Nanobody mutations against an (R)-specific enoyl-CoA hydratase

The target, an (R)-specific enoyl-CoA hydratase sequence from Betaproteobacteria: MKDKSHAWVAVGEKFSKLHTFTEDQVRAFATDAGDTNPLHHDAAVAAASRYKKLIVSGTHTTALILGLTASHFSKSYCVVGISFSVEFRRPVLADATVQIEWEVVATSMKKDKVQRVELRGGMYDEKGDLCVQATGTTRISLPT

The starting binder, a nanobody (VHH): EVQLVESGGGLVQAGGSLRLSCVASGIDLSDLNLAWYRQPPGNERDWVATIIQDRTFYADSVKGRFTVSRDNAKNTLYLQMNSLEPEDTATYYCWDFRREIWGQGTLVTVSS

Folding the sequences together gives this model.
């Protein structure tokens, strides 16, 4: 019956990041992701579209929103992503700045020294509109 | 309970200035992501400005004329409106988009 004051993840923990998508980043990421949709690459096609600018690929927004969970938890834990679900609500324009946010909504201990962490997240544009809605499950353990 | 209360609206002549306030209660202002919206008479709400952490963003129609700022000691967000035009006539709302909480609004009327 020893120390039970270990700093496991608590329900209600929140973390966030501001990110700006530049046109060069949008093109580069879409290329590396194998997304050839001209809306992410060709300025003339994008300018002629209803969006009037390049738009960020869904692969790119997804990578950024998921990546924040890994960056956040790996500071203090060993972390493995288990599953994520994303819903694309609104396009994100190139050169936009977005707020990415996550909140821990549930936790449970699975086995010795492994915690399951459930999260709800979102990516908001400069107007405060929800562009990407996400949920996720990670497993964490204390560093060896 | 988180609440947002706007004030400082009124009647002002074109070319004039006005400062709106949004007072937060039930939470520190530093923990909010806030936007100003406005609803012209008979129209839908339009985005005006946003403050996230230390970054500010403005709609093109108000850029250069409006400034958002905060005073954490007073738990208050401000919207300074300069060079007002009749088209700025609207009810102005502050909105915490993380919690989806609106204030009750404050009316600004700009006369020519």
């Amino acid at each position: 019956m020893k120390d039970k004051s270990h700093a496991w993840v608590a329900v209600g923990e929140k973390f966030s990041k501001l990110h700006t998508f530049t046109e060069d980043q949008v093109r580069a990421f879409a290329t590396d992701a194998g997304d050839t949709n001209p809306l992410h690459h060709d300025a003339a096609v994008a300018a002629a579209s209803r969006y009037k600018k390049l738009i960020v690929s869904g692969t790119h927004t997804t990578a950024l929103i998921l990546g924040l969970t890994a960056s956040h938890f790996s500071k203090s834990y060993c972390v493995v992503g288990i599953s994520f679900s994303v819903e694309f609500r609104r396009p994100v324009l190139a050169d936009a700045t977005v707020q990415i946010e996550w909140e821990v909504v549930a936790t449970s201990m699975k086995k010795d020294k492994v915690q399951r962490v459930e999260l709800r997240g979102g990516m908001y544009d400069e107007k405060g509109d929800l562009c990407v809605q996400a949920t996720g499950t990670t497993r964490i353990s204390l560093p060896t | 309970e988180v609440q947002l209360v706007e004030s400082g609206g009124g009647l002002v002549q074109a070319g004039g200035s006005l400062r709106l306030s949004c007072v937060a209660s039930g939470i520190d202002l530093s923990d909010l992501n806030l936007a100003w919206y406005r609803q012209p008479p008979g129209n839908e709400r339009d985005w005006v400005a946003t403050i996230i952490q230390d970054r500010t963003f403005y709609a093109d129609s108000v850029k250069g004329r409006f400034t958002v700022s905060r005073d954490n000691a007073k738990n208050t967000l401000y919207l300074q409106m300069n060079s007002l035009e009749p088209e700025d006539t609207a009810t102005y709302y502050c909105w915490d988009f993380r919690r989806e909480i609106w204030g009750q609004g404050t009316l600004v009327t700009v006369s020519s």

The site comprises target strand residues K14, S16 to L18, T97 to Q99, E101 to E103, R120, G121 and Y124, plus the loop from D125 to D129. The starting binder meets it with all three CDR loops and framework residues Y37 and W47. Numbering runs sequentially along each chain, not by an antibody scheme.

All structures and binding outcomes here are computed predictions, not assay results. Each candidate mutates the reference, meaning the best binder so far, and is compared with it.

Candidate 1. R55K+F57W changes CDR2, where R55 rests on target L18 and F57 on target T97 and E126. Predicted affinity turns out lower, so the reference stays. The model cannot place this binder reliably. Lysine keeps the charge and tryptophan the aromatic character, so shape may be the problem at either position.

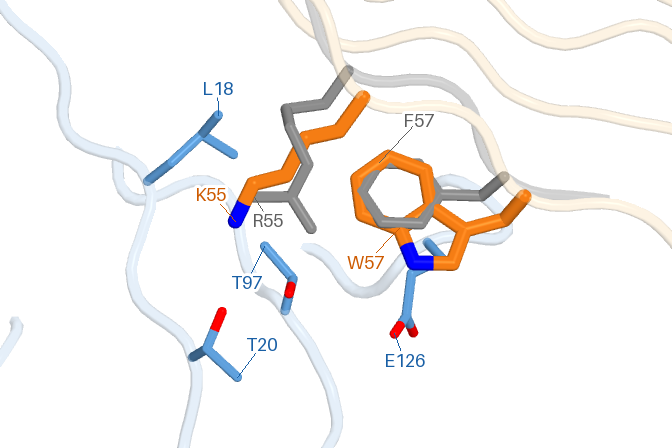
R55K+F57W near target L18, T20, T97 and E126, with old side chains gray, new ones orange and target residues blue. Here and below, any dashes link polar atoms that lie close in one sampled model; the text follows the consensus of the predictions, so the two can differ.

Candidate 2. T50V+R55D alters T50, which lies against target E126 and hydrogen-bonds to its backbone, and R55, beside target L18. The pair pushes predicted binding sharply downward and is dropped. No dependable pose emerges. Valine resembles threonine in shape but lacks its hydroxyl, so a lost hydrogen bond is plausible, as is a poor fit of aspartate against leucine.

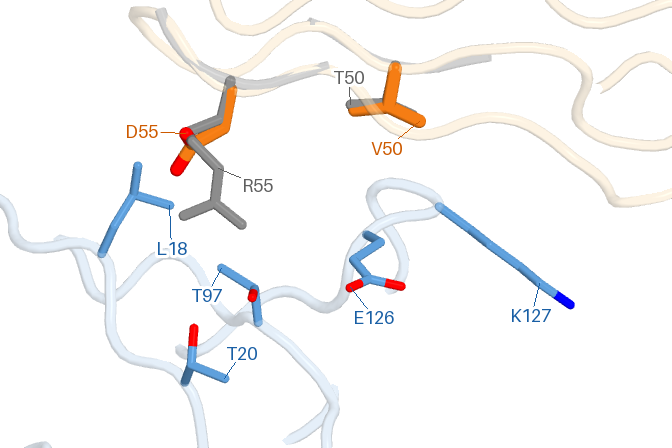
T50V+R55D overlaid on the reference pose, near target L18, E126 and K127.

Candidate 3. F57L+F97I replaces the ring on target T97 and E126 and the CDR3 ring on target Y124 and G128. This greatly destabilizes the modelled complex and is discarded. The binding geometry is uncertain. Glycine has no side chain, so a flat ring can lie close against G128, which branched isoleucine may fail to do.

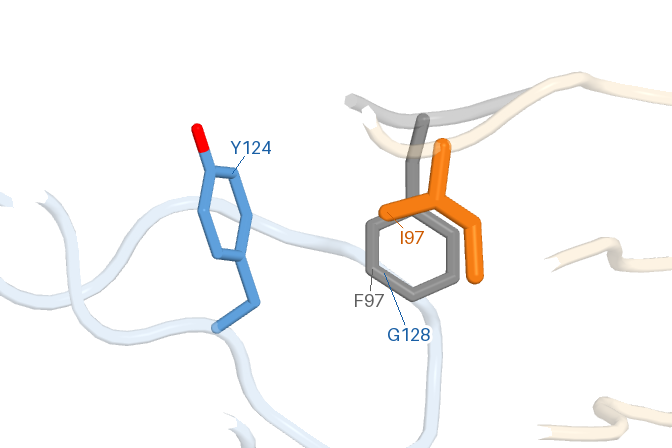
F97I overlaid on the reference pose, beside target Y124 and G128.

Candidate 4. D31E+I52L changes CDR1's D31, which has no steady contact, and I52, which touches target L18 and Q99. It outperforms the reference in prediction and replaces it. E31 forms a salt bridge with target K14, L52 keeps the old packing, and binder Q53 gains hydrogen bonds to target S16 and Q99. Glutamate's longer reach may help, as may a resettled CDR2.

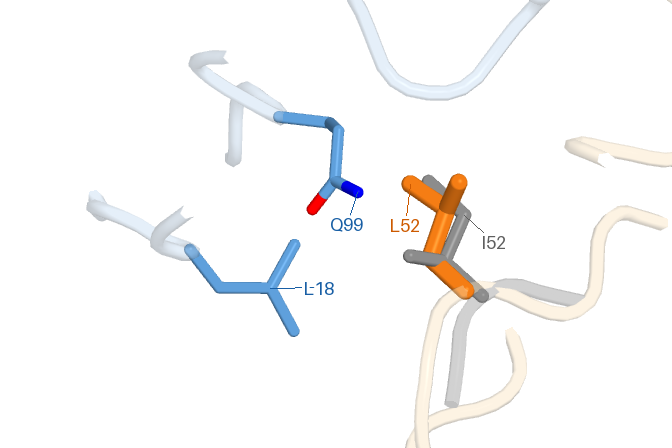
I52L beside target L18 and Q99.

Candidate 5. Q53E+R55L+R98F alters Q53, hydrogen-bonded to target S16 and Q99, and R55, which shares target L18 with it. R98 salt-bridges target E101 and E103 and touches Y124, but sits near the like charge of K14. The mutations leave a predicted binder about as good, and the reference stays. E53 loses the hydrogen bonds, although it and L55 still touch L18. F98 spreads over target K14, E101, E103, R120 and Y124. Gains and losses may cancel.

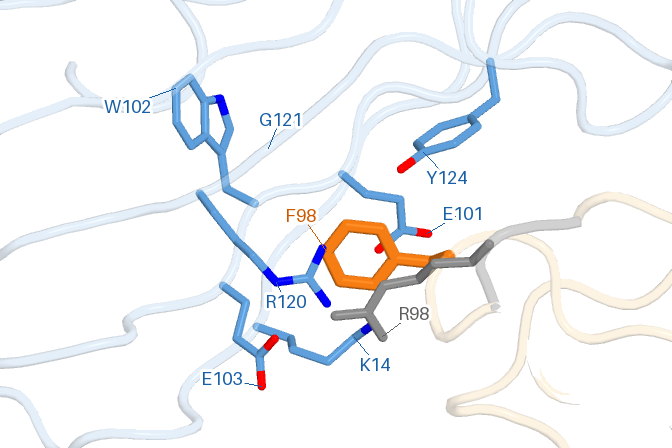
R98F among target K14, E101, E103, R120 and Y124.

Candidate 6. R98N+R99D removes the arginine paired with target E101 and E103, along with its neighbor; both lie near target K14. Predicted affinity turns out far lower, and neither mutation is kept. The pose is unresolved. Candidate 5 managed without those salt bridges, so asparagine may simply cover too little surface, or aspartate may be unwelcome near the target's glutamates.

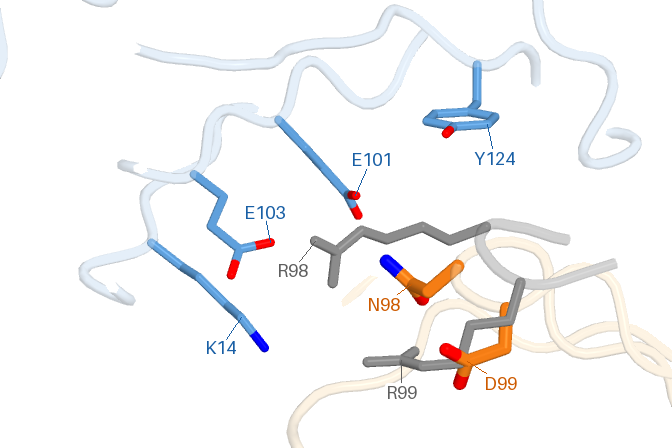
R98N+R99D overlaid on the reference pose, near target K14, E101, E103 and Y124.

Candidate 7. Q53K+R55L revisits the residues on target L18, including Q53 with its hydrogen bonds to target S16 and Q99. This pushes computed binding downward, so the reference holds. L55 still meets L18, but K53 only grazes S16, L18 and Q99. Lysine probably gives up glutamine's bonds without adding useful packing.

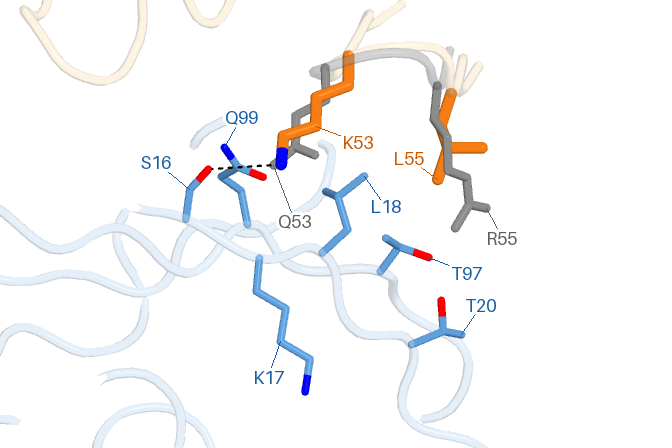
Q53K+R55L near target S16, K17, L18 and Q99.

Candidate 8. R55Y+F97V swaps the side chain on target L18 and the ring on target Y124 and G128. The pair strongly destabilizes the predicted complex and is set aside, with no trustworthy pose to inspect. As in candidate 3, a branched side chain replaces F97, which suggests that the ring matters, although tyrosine could contribute.

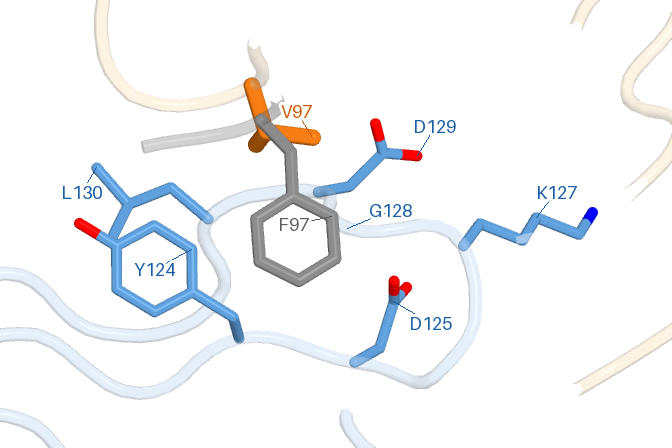
F97V beside target Y124 and the loop around G128.

Candidate 9. R98F+E100D changes R98, which contacts target E101, E103 and Y124, and E100, which has no steady partner. In the model it outperforms the reference and takes its place. F98 lies across target E101, E103, R120 and Y124, while D100 makes no lasting contact. Charged side chains have hydrocarbon stems that a ring can cover, and removing arginine may ease repulsion from K14. An indirect effect of D100 remains possible.

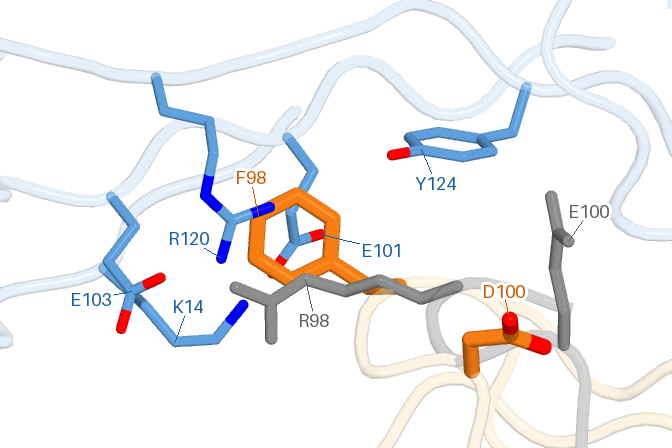
R98F+E100D near target K14, E101, E103, R120 and Y124.

Candidate 10. T50I+Q53I replaces hydrogen-bonding residues: T50 at the target's E126 backbone, and Q53 at target S16 and Q99. The result is a much weaker predicted binder, which is rejected. Its placement is unreliable. Position 50 again loses its hydroxyl, and isoleucine's branching close to the backbone may be awkward at 53.

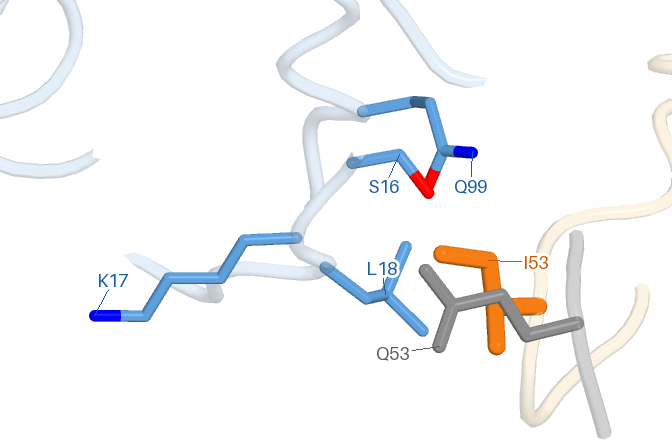
Q53I overlaid on the reference pose, near target S16, K17, L18 and Q99.

Candidate 11. T50I+F98L changes the threonine at target E126 and the ring spanning target E101, E103, R120 and Y124. Predicted affinity turns out far lower, and the reference stands. No clear pose forms. Leucine probably covers less of this broad patch, but T50I, shared with candidate 10, could account for the loss.

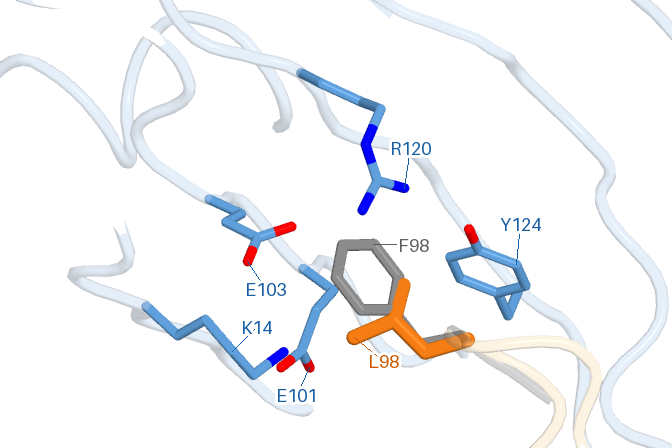
F98L overlaid on the reference pose, near target E101, E103, R120 and Y124.

Candidate 12. L52E+F97H+F98P alters L52 on target L18 and Q99, F97 on target Y124 and G128, and F98 on the patch around target E103. The trio pushes modelled binding steeply downward and is abandoned. The model settles on no firm arrangement. Charge against L18, a more polar ring and proline's constrained backbone are all possible causes.

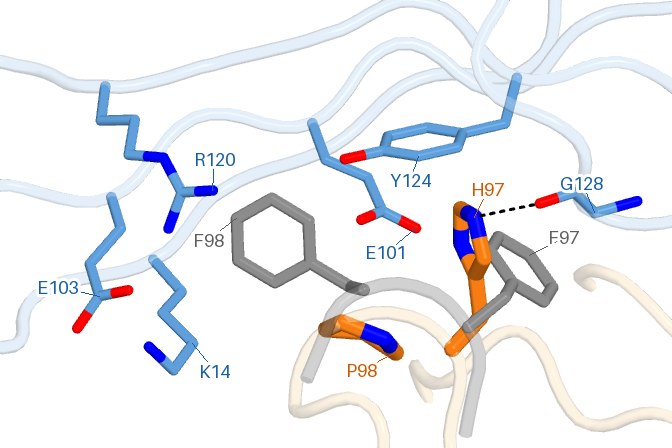
F97H+F98P near target E101, E103, R120, Y124 and G128.

Candidate 13. R55L+F57L changes R55, which now touches target L18 and hydrogen-bonds to T20, and F57, on target T97 and E126. This stabilizes the predicted complex and becomes the reference. L55 has no steady contact and L57 touches only E126, so the contacts do not explain the gain. Since F57L is tolerated here, F97I looks the likelier cause of the loss in candidate 3.

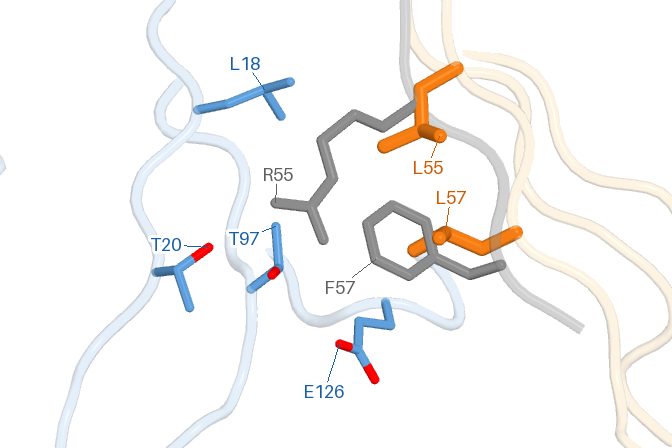
R55L+F57L near target L18, T20, T97 and E126.

Candidate 14. F97H+F98V replaces the CDR3 rings that together cover target Y124, G128, E101, E103 and R120. It falls far below the reference in prediction and is not kept. Its pose is uncertain. Histidine is flat but more polar, and valine is much smaller, so the pair probably buries less nonpolar surface.

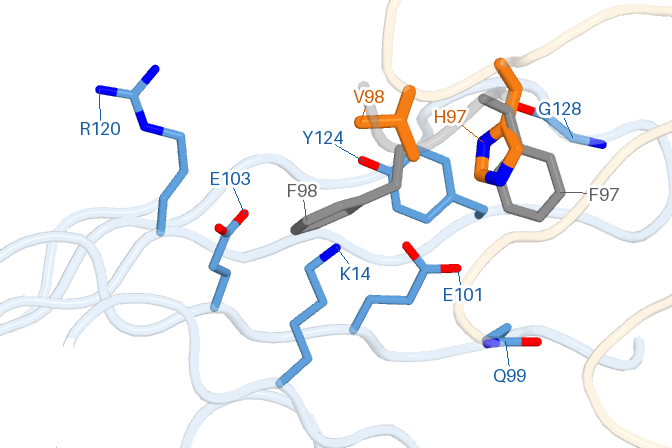
F97H+F98V near target E101, E103, R120, Y124 and G128.

Candidate 15. D28A+Q53L+L57F changes D28, which has no steady contact, Q53, now only brushing target S16, and L57, on target E126. The mutations leave a stronger predicted binder, the new reference. L53 nestles against target K17, L18 and Q99, and its backbone hydrogen-bonds to Q99. F57 regains target T97, L55 meets L18, and A28 stays free of steady contact. Fuller CDR2 packing is the likely reason, though no mutation is isolated.

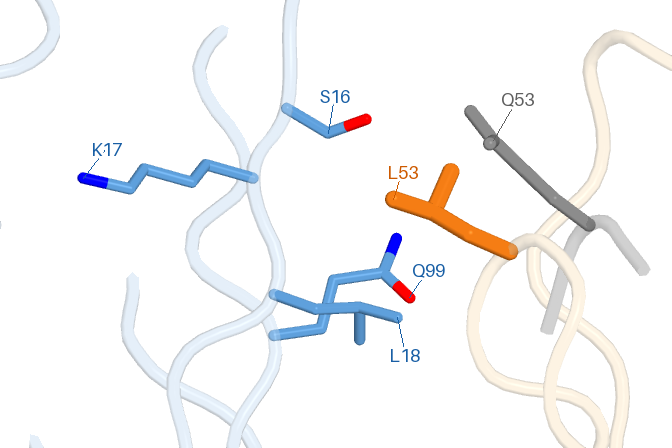
Q53L among target S16, K17, L18 and Q99.

Candidate 16. F57Q+W95Y alters F57, on target T97 and E126, and CDR3's W95, on target G128. Predicted affinity turns out far lower, so the reference remains. Q57 keeps only E126, and Y95 has no lasting contact. Binder T50 gains a hydrogen bond to the target's K127 backbone and L52 reaches E126, apparently without compensating. Tyrosine may be too small to cover G128.

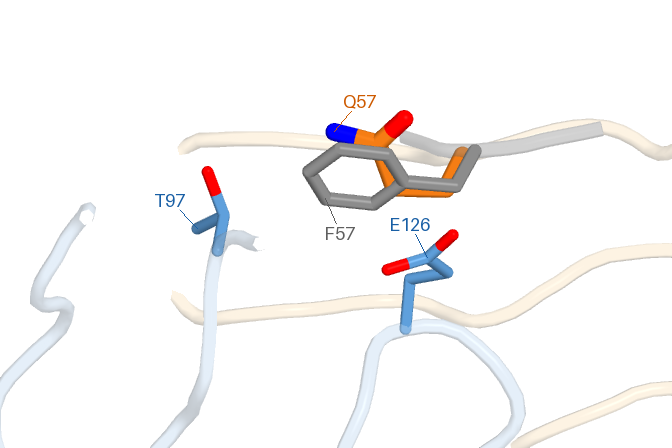
F57Q beside target T97 and E126.

Candidate 17. F57A+W95T shrinks the same residues, on target T97 and E126 and on G128 respectively. This pushes computed binding far downward and is dropped. A57 touches only E126 and T95 loses G128, while binder Y37 gains a hydrogen bond to target D129 and L52 again reaches E126. Candidate 13 also lost T97 yet improved, so the missing tryptophan is the stronger suspect, though polarity or small size at 57 may contribute.

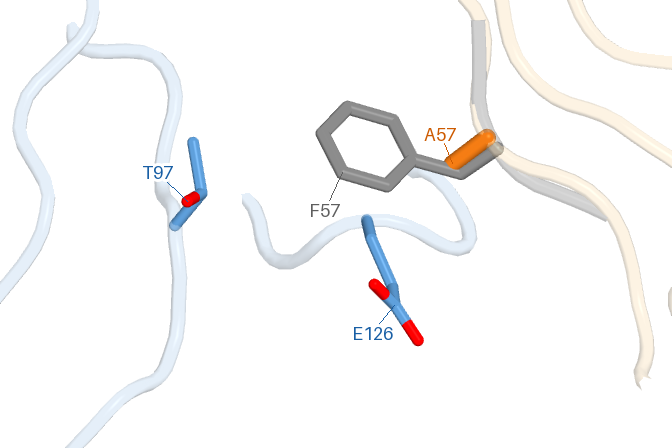
F57A beside target T97 and E126.

The best design is candidate 15, predicted to bind far better than the start. It carries D28A+D31E+I52L+Q53L+R55L+R98F+E100D.

Its sequence: EVQLVESGGGLVQAGGSLRLSCVASGIALSELNLAWYRQPPGNERDWVATILLDLTFYADSVKGRFTVSRDNAKNTLYLQMNSLEPEDTATYYCWDFFRDIWGQGTLVTVSS

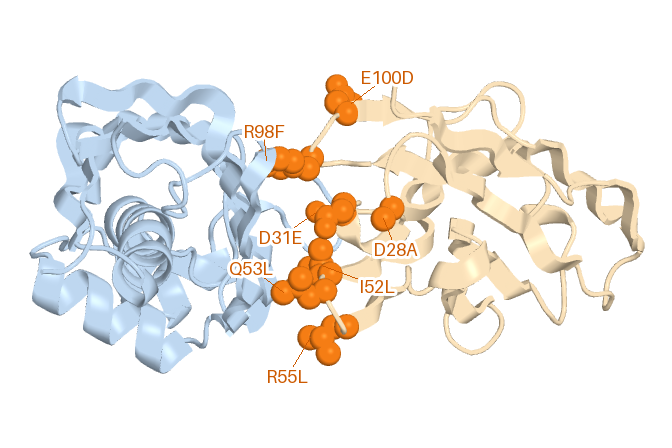
The whole final complex, with the target pale blue, the binder pale orange and side chains that differ from the start as orange spheres.

For this target, the predictions favor large aromatic side chains in CDR3: W95 on target G128, F97 on Y124 and G128, and F98 across K14, E101, E103, R120 and Y124. That last patch is highly charged, yet appears to suit a ring at least as well as arginine.

In CDR2 they favor leucines at 52, 53 and 55 around target L18, and phenylalanine or leucine at 57 against E126. The target loop seems to want backbone partners, with binder T50 hydrogen-bonding to E126 and Y37 to K127, while W47 packs against both. Binder E31 and N33 hydrogen-bond to target K14 in the final model, where E31 uses its backbone and the earlier salt bridge is absent.

Because every candidate combines mutations, the warnings are inferences. The predictions argue against nonpolar replacements for T50, adding charge beside target L18, and smaller or more polar substitutes for the rings at binder positions 95, 97 and 98.